User: A tryptophan lies among acidic and nonpolar residues on a mostly helical face of maleate isomerase from Actinomycetes. What does a nanobody need there?

Target: MNRGRVGVIVAPPNPSAEPELTRLLGSRADMHVARFPVRPGLSHADRLEGYNAALYAMTDAFGGLRLNAMVMACSEPRYLLGPDEDREQCADLSEATGVPFASSTLATREALDHARVSDIVLVSPYQPWVTELAERFWKSAGINVTQVVQVRAEHGYSSYAVTPAELISQVELAEPPGDAVLLFTGTGMATLPVLARLTRGNDRTLLTSNLCTAWWALSRATGGHVTLSRVPHRRHTQEQEPRRHTA

Starting nanobody: QVQLVETGGGLVQAGGSLRLSCVASGGTFRIYNIGWFRQAPGKERDFVAGILMKDGFGYYQDSVKGRFTISRDNAKNTVYLQMNSLKPEDTAVYYCKAGPSSLLRRRRFDDVWGRGTLVTVSS

Computed backbone of the complex, before any changes:
């Protein structure tokens, strides 16, 4: 058995990143998880800043485990940095550890570039002020945000509590174009159940933070090229890349 | 080492205005963002507003959006919080904080907080 190892760093309350990344990595790579420390009494903004500041220490949490890739399975904290600072910190972490490192936002930026996507509908479960930072982030990264769809759980804005049914109904109500590329931002949403439903009978492409993170990680863990298998290619013909080595 | 000093607090009538200043000094590193936080008696410290120093983009907690404006003067290393239409619920000690992104270089992760300035809004 010749499977690579992916280190995944998650926020303590995130209920979706681990289950979704487990499914997306499948038998192709092993996942090893470290969680940011719980810090009670912090405001939301302070907690997000704390995750960014703690990230160097978190890469040490894997000890002597040899990893092929490491990911921060978080989008929200990166919106406080901006796309250049996000990329700079990921590059610095890669150099410091000797292991390729990306945040979910950097993995998503690379997936958008790979798919030649320049226009998105941004689907955001966050409070309005965080959603403004997210929109700014993607625009600053050179991505045209043509529409913002804010989605809510039963009791307000919560990526951790919004359900697949609530995602489907609220995205459909927003009536995105039939050929739109939808970016579901945030690793905390359960997004895999909605992929087939929202692309049925149209030409839409759905990208999620967890899908893009898994794609990025598999590209490093399998030693081969990995196509975004859950994203229809609508823009132009591409040669099929080798997916991975078969034993 | 970066130090932050808040000024401009005081007593004001409901509906009035105050302008807080956060002056950054010391240190040899960039500050990527500065935020304002507040703590009312018996409450946890809460986010108010922040500014990204690269381009001056301000972001606000919903409860203050439209009433408060954050801005910067890079020549003076100062961030301002203009507080208009003040309400008794805005009574708190206000703190500024340098964001961790300015401190993210390798093993240096300490937040930098000011000591706070009291704002009291009387009814």
């Amino acid at each position: 058995m010749n499977r690579g190892r992916v280190g995944v760093i998650v926020a303590p309350p995130n209920p979706s990143a681990e289950p979704e990344l487990t499914r997306l990595l499948g038998s192709r790579a092993d996942m090893h998880v470290a969680r940011f420390p719980v810090r009670p009494g912090l405001s939301h903004a302070d907690r997000l800043e704390g995750y960014n500041a703690a990230l160097y220490a978190m890469t040490d949490a894997f000890g002597g485990l040899r990893l092929n890739a490491m990911v921060m399975a978080c989008s929200e904290p990166r919106y406080l940095l901006g796309p250049d600072e996000d990329r700079e910190q990921c590059a610095d972490l890669s150099e410091a550890t000797g292991v390729p490192f990306a945040s979910s936002t950097l993995a998503t930026r690379e997936a958008l570039d790979h798919a030649r996507v320049s226009d998105i509908v941004l689907v955001s479960p966050y409070q309005p002020w965080v959603t403004e930072l997210a929109e700014r982030f993607w625009k600053s990264a050179g991505i045209n945000v043509t529409q913002v769809v804010q989605v809510r759980a039963e009791h307000g804005y919560s990526s951790y509590a919004v359900t697949p049914a609530e995602l489907i109904s609220q995205v459909e109500l927003a009536e995105p174009p039939g050929d739109a590329v939808l970016l579901f931002t945030g690793t905390g949403m359960a997004t895999l159940p909605v992929l087939a439903r929202l692309t049925r009978g149209n030409d839409r492409t759905l990208l999620t933070s967890n899908l893009c993170t898994a794609w990025w990680a598999l590209s490093r863990a399998t030693g081969g090229h990995v196509t975004l298998s859950r994203v229809p290619h609508r823009r132009h013909t591409q040669e099929q890349e080798p997916r991975r080595h078969t034993a | 080492q970066v130090q932050l000093v808040e000024t401009g607090g005081g007593l004001v009538q409901a509906g009035g205005s105050l302008r807080l200043s956060c002056v950054a000094s010391g240190g040899t590193f960039r500050i990527y963002n500065i935020g304002w936080f507040r703590q009312a008696p018996g409450k946890e410290r809460d986010f108010v507003a922040g500014i990204l120093m690269k381009d001056g983009f301000g972001y606000y907690q919903d409860s203050v959006k439209g009433r408060f404006t954050i801005s910067r003067d890079n020549a003076k290393n100062t961030v301002y919080l203009q507080m208009n239409s003040l309400k008794p619920e805005d009574t708190a000690v206000y703190y500024c904080k340098a964001g961790p992104s300015s401190l993210l270089r390798r093993r240096r992760f300490d937040d930098v907080w000011g000591r706070g300035t009291l704002v009291t809004v009387s009814s």

Expert: That is target Trp129, numbering each chain sequentially rather than by an antibody scheme. All structures and changes in binding here are computed, not measured.

User: What happens in the first round, with binder Asn33 to Phe and Arg106 to Asn?

Expert: The pair is predicted to be harmful. In CDR1, a hydrogen bond to target Glu49 gives way to packing, while CDR3 loses glancing contact with target Tyr56 and Ala96. Either could matter. The start remains the incumbent, the best design so far, on which each round builds.

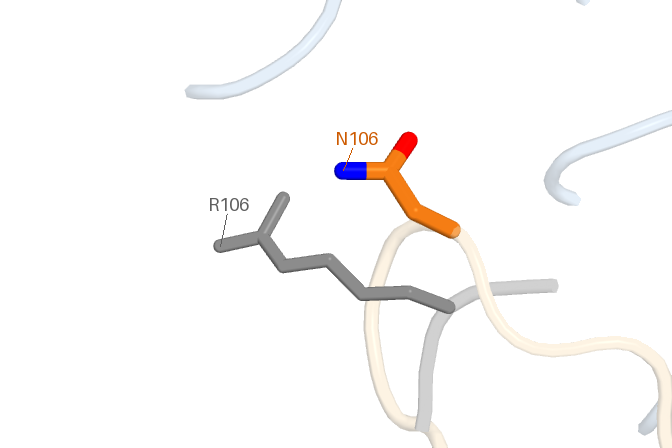
Arg106 to Asn, old side chain gray and new orange, with no target residue (blue in close-ups) near enough to draw. The close-ups each come from a single predicted structure, whose polar contacts are dashed; the text goes by what most predictions agree on, which may be fewer bonds.

User: And Leu52 to Ile, Asp55 to Trp and Lys97 to Pro?

Expert: They are predicted to be very harmful, leaving no reliable pose. In the incumbent's CDR2, Leu52 rests against target Leu133 and Arg136, and Asp55 pairs with that arginine. CDR3's Lys97 bridges to target Asp46 and Glu49, so lost charge pairing is a plausible cause.

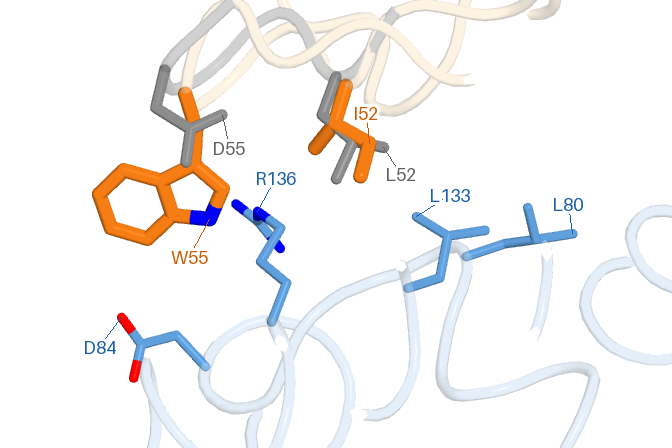
Asp55 to Trp and Leu52 to Ile, near target Leu133 and Arg136.

User: What about Arg106 to Leu alone?

Expert: It is predicted to be harmful. The light touch on target Tyr56 and Ala96 disappears, though so marginal a contact hardly explains the result.

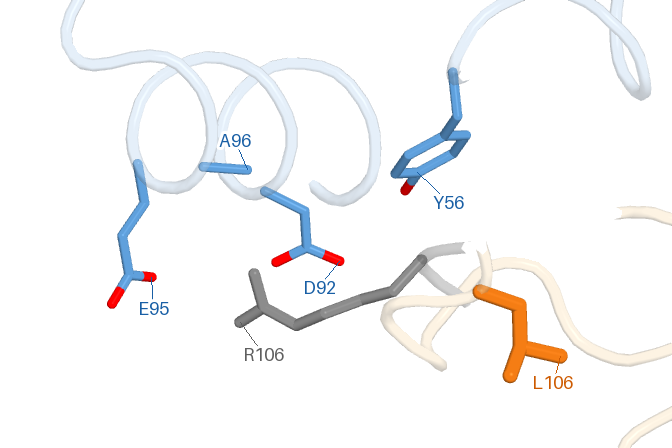
Arg106 to Leu, with target Tyr56, Asp92 and Ala96.

User: Tyr59 to Met, in CDR2?

Expert: This substitution is predicted to be very harmful. The tyrosine nestles against target Leu80, Trp129 and Leu133, and with methionine the nanobody cannot be placed confidently. A flexible chain probably covers that nonpolar patch less well than a ring.

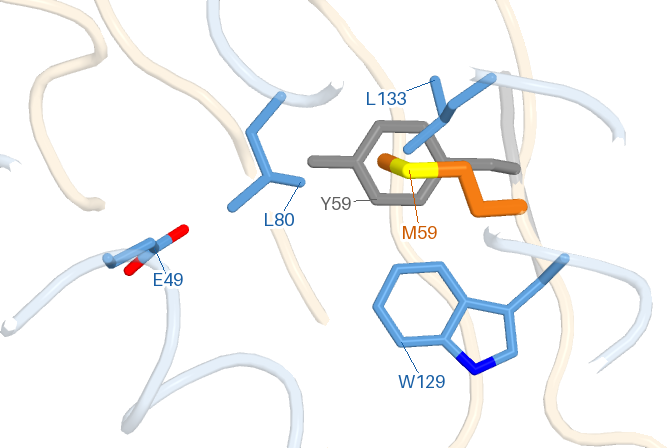
Tyr59 to Met, with target Leu80, Trp129 and Leu133.

User: How does Phe109 to Lys fare?

Expert: Very harmful, by prediction. This CDR3 ring lies on target Ala53, whereas lysine yields no dependable pose. Alanine's methyl group likely makes a poor neighbor for a charge.

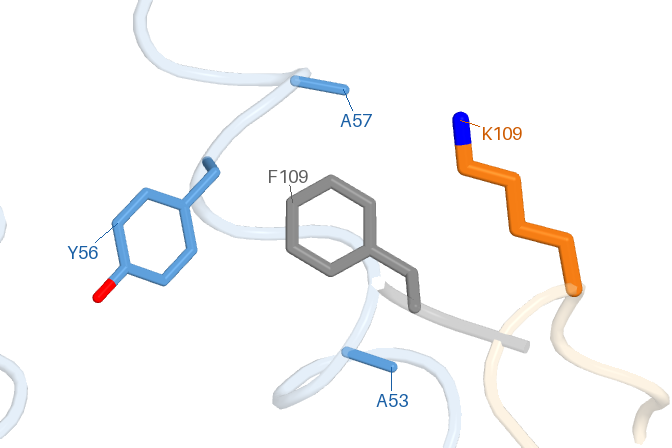
Phe109 to Lys, beside target Ala53, Tyr56 and Ala57.

User: Tyr59 to Ile with Arg107 to Gln?

Expert: Together they are predicted to be very harmful, and the pose becomes uncertain. Arg107 in CDR3 has no steady partner in the incumbent, so suspicion falls on removing the ring beside target Trp129.

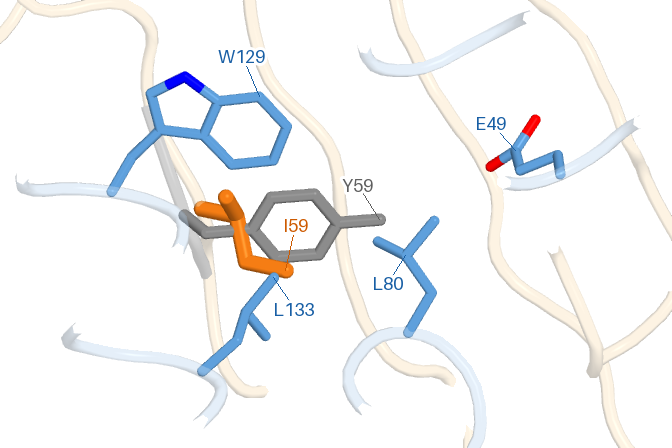
Tyr59 to Ile, with target Leu80, Trp129 and Leu133.

User: What of Leu52 to Tyr, Asp55 to Tyr and Lys97 to Gln?

Expert: The trio is predicted to be very harmful. No trustworthy pose emerges. Neutral replacements cannot keep the salt bridges to target Arg136, Asp46 and Glu49, and added bulk may also crowd CDR2.

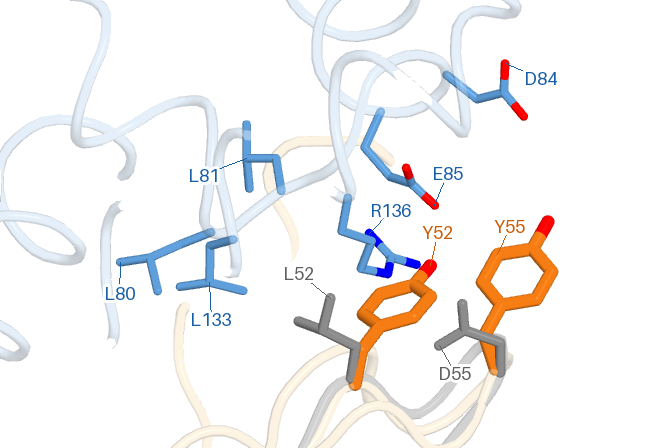
Leu52 to Tyr and Asp55 to Tyr, near target Leu133 and Arg136.

User: Tyr32 to Phe, Asp55 to Asn and Arg106 to Gly?

Expert: This round is also predicted to be very harmful, with no settled placement. It removes the CDR1 hydroxyl that bonds to target Glu88, the charge facing target Arg136 and the side chain grazing target Tyr56. Their effects cannot be separated.

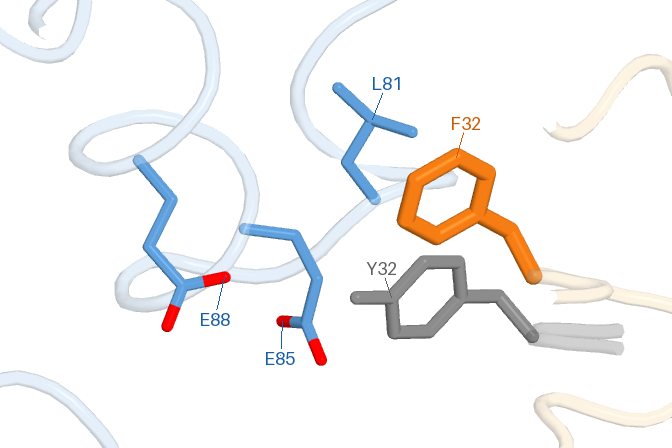
Tyr32 to Phe, with target Leu81, Glu85 and Glu88.

User: And Arg105 to Met, in CDR3?

Expert: That is predicted to be harmless, leaving binding about unchanged. A salt bridge to target Glu88 vanishes, suggesting it contributes little, as is common for charge pairs open to water. The start stays the incumbent.

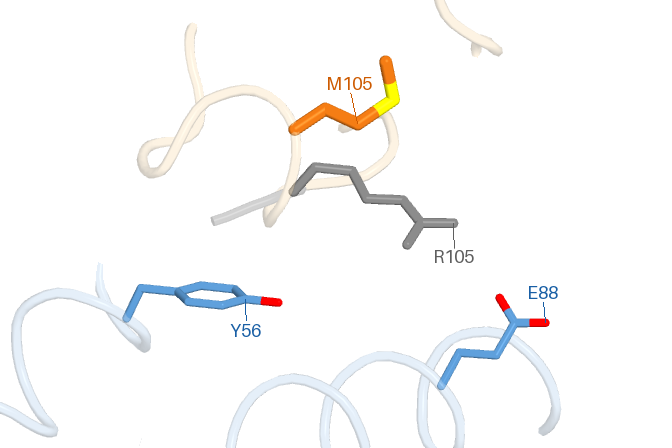
Arg105 to Met, near target Tyr56 and Glu88.

User: Tyr59 to Leu?

Expert: Leucine is predicted to be very harmful. Packing against target Leu80, Trp129 and Leu133 gives way to an unresolved pose, so being hydrophobic is apparently not enough.

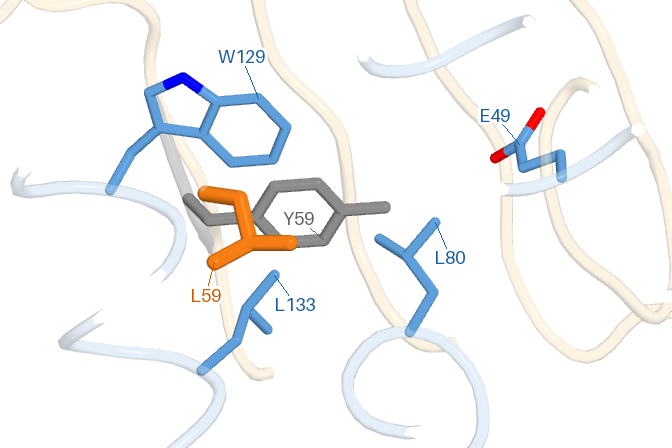
Tyr59 to Leu, with target Leu80, Trp129 and Leu133.

User: What about Phe109 to Tyr with Asp111 to Glu?

Expert: The pair is predicted to be helpful and enters the incumbent. Tyr109 keeps target Ala53 and also reaches Gly50, while binder Leu52 gains target Leu80. Glu111 still sits near the like charge of target Asp46. Broader packing may explain the gain, but neither substitution is isolated.

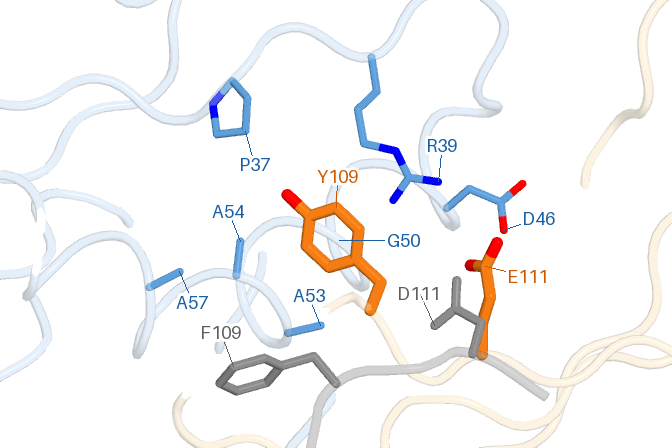
Phe109 to Tyr and Asp111 to Glu, with target Asp46, Gly50 and Ala53.

User: Asp55 to Trp with Lys97 to Tyr?

Expert: These are predicted to be very harmful. Trp55 spreads over target Leu81, Leu133, Arg136 and Phe137 and bonds to the backbone of target Tyr79. However, both positions lose their salt bridges, Tyr97 finds no steady partner, and the pose shifts, taking framework Phe47 off target Ala45 and Trp129. The new packing seemingly cannot repay those losses.

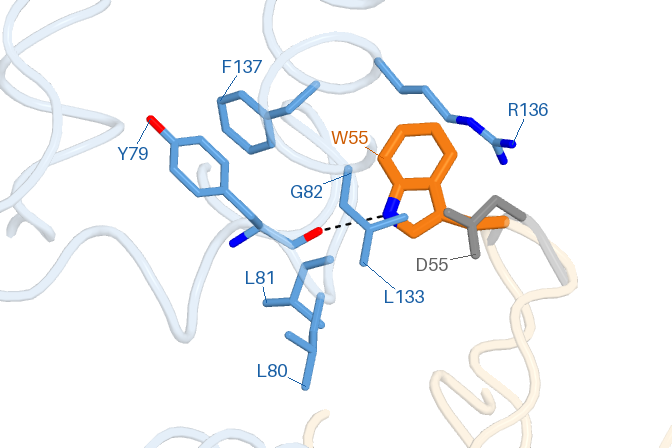
Asp55 to Trp, among target Tyr79, Leu81, Leu133, Arg136 and Phe137.

User: Tyr59 to Pro and Arg107 to Thr?

Expert: The predicted effect is very harmful, without a credible pose. Arg107 has no stable contact to lose, while proline removes the ring from target Trp129 and may distort the binder's strand.

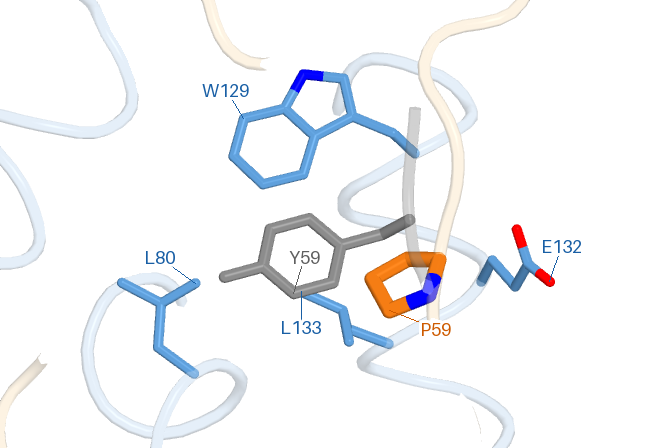
Tyr59 to Pro, with target Leu80, Trp129 and Leu133.

User: What does Ser101 to Thr do?

Expert: It is predicted to be helpful and is carried forward. Neither residue steadily touches the target, but binder Leu103 now meets target Ala53 and makes a backbone hydrogen bond to Gln89, and binder Leu104 meets target Glu88. The branched threonine may act indirectly by shaping CDR3.

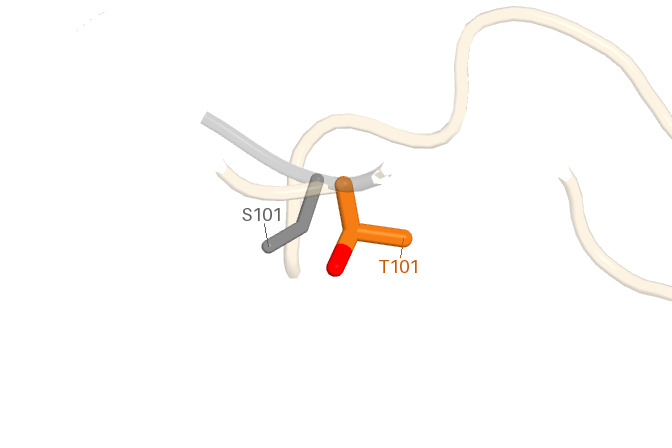
Ser101 to Thr, with no target residue close enough to draw.

User: And Tyr32 to Asn, Lys54 to Gly and Pro100 to Met?

Expert: The combination is predicted to be helpful and joins the incumbent. Where Tyr32 leans on target Leu81 and Glu85, Asn32 keeps Leu81 and bonds to the backbone of target Leu80. Gly54 gives up salt bridges to target Asp84 and Glu85, and Met100 loses target Ala53, but binder Arg106 gains target Asp92 and Ala96. The loops may be resettling, and no single substitution can take the credit.

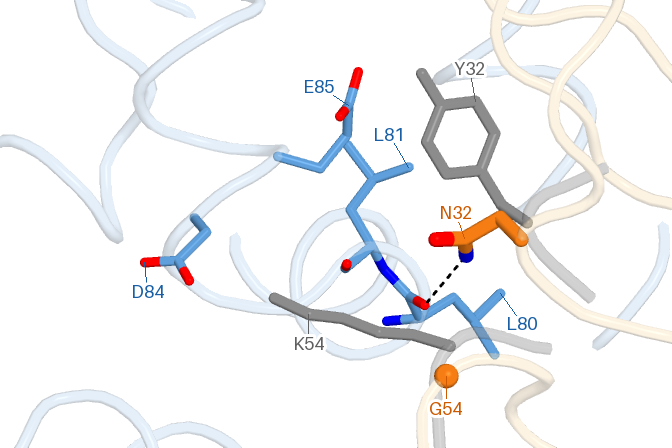
Tyr32 to Asn and Lys54 to Gly, with target Leu80, Leu81, Asp84 and Glu85.

User: Tyr109 to Asn?

Expert: Asparagine is predicted to be harmful, so tyrosine stays. Tyr109 bonds to target Glu49 and lies against Glu49, Asn52, Ala53 and Leu81. Asn109 bonds to target Gln89 and the Asn52 backbone but covers less, and binder Arg106 loses its bridge to target Asp92. The ring's breadth probably matters.

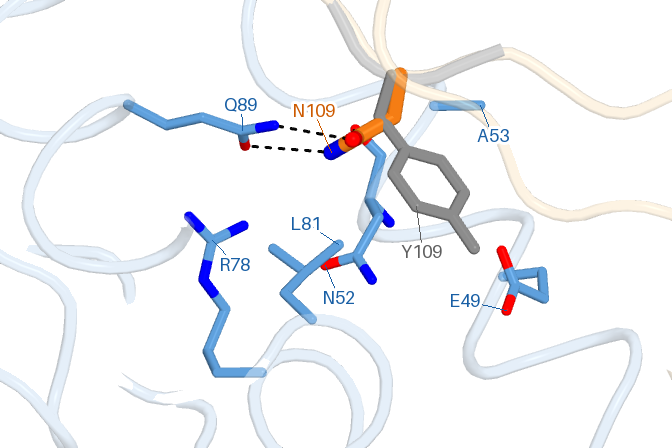
Tyr109 to Asn, with target Glu49, Asn52, Ala53 and Gln89.

User: Which design comes out best, and what does this target want?

Expert: The best is predicted to be far better than the start, and carries Tyr32 to Asn, Lys54 to Gly, Pro100 to Met, Ser101 to Thr, Phe109 to Tyr and Asp111 to Glu.

Final nanobody: QVQLVETGGGLVQAGGSLRLSCVASGGTFRINNIGWFRQAPGKERDFVAGILMGDGFGYYQDSVKGRFTISRDNAKNTVYLQMNSLKPEDTAVYYCKAGMTSLLRRRRYDEVWGRGTLVTVSS

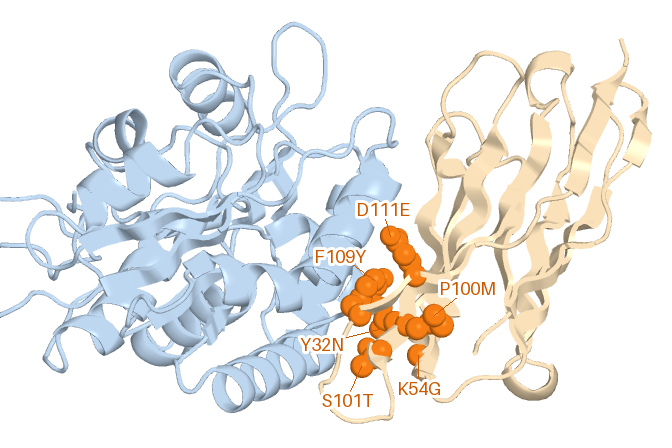
The final complex, target pale blue and binder pale orange, with side chains that differ from the start as orange spheres.

The predictions favor aromatic rings at two binder positions: Tyr59 against target Leu80, Trp129 and Leu133, and Tyr109 over target Ala53. In the confidently modelled final interface, binder Phe37, Phe47, Phe57 and Trp113 add packing, though none is varied.

They also favor keeping binder Arg106 near target Asp92 and, on evidence from combined substitutions only, Asp55 opposite target Arg136 and Lys97 opposite target Asp46. Threonine suits position 101, which ultimately bonds to target Glu85, an acid that binder Arg107 also engages. Asn32, Gly54 and Met100 are favored as a group.

The predictions argue against aliphatic residues at binder position 59, lysine or asparagine at 109, leucine at 106, and trading the charges at 55 and 97 for bulk.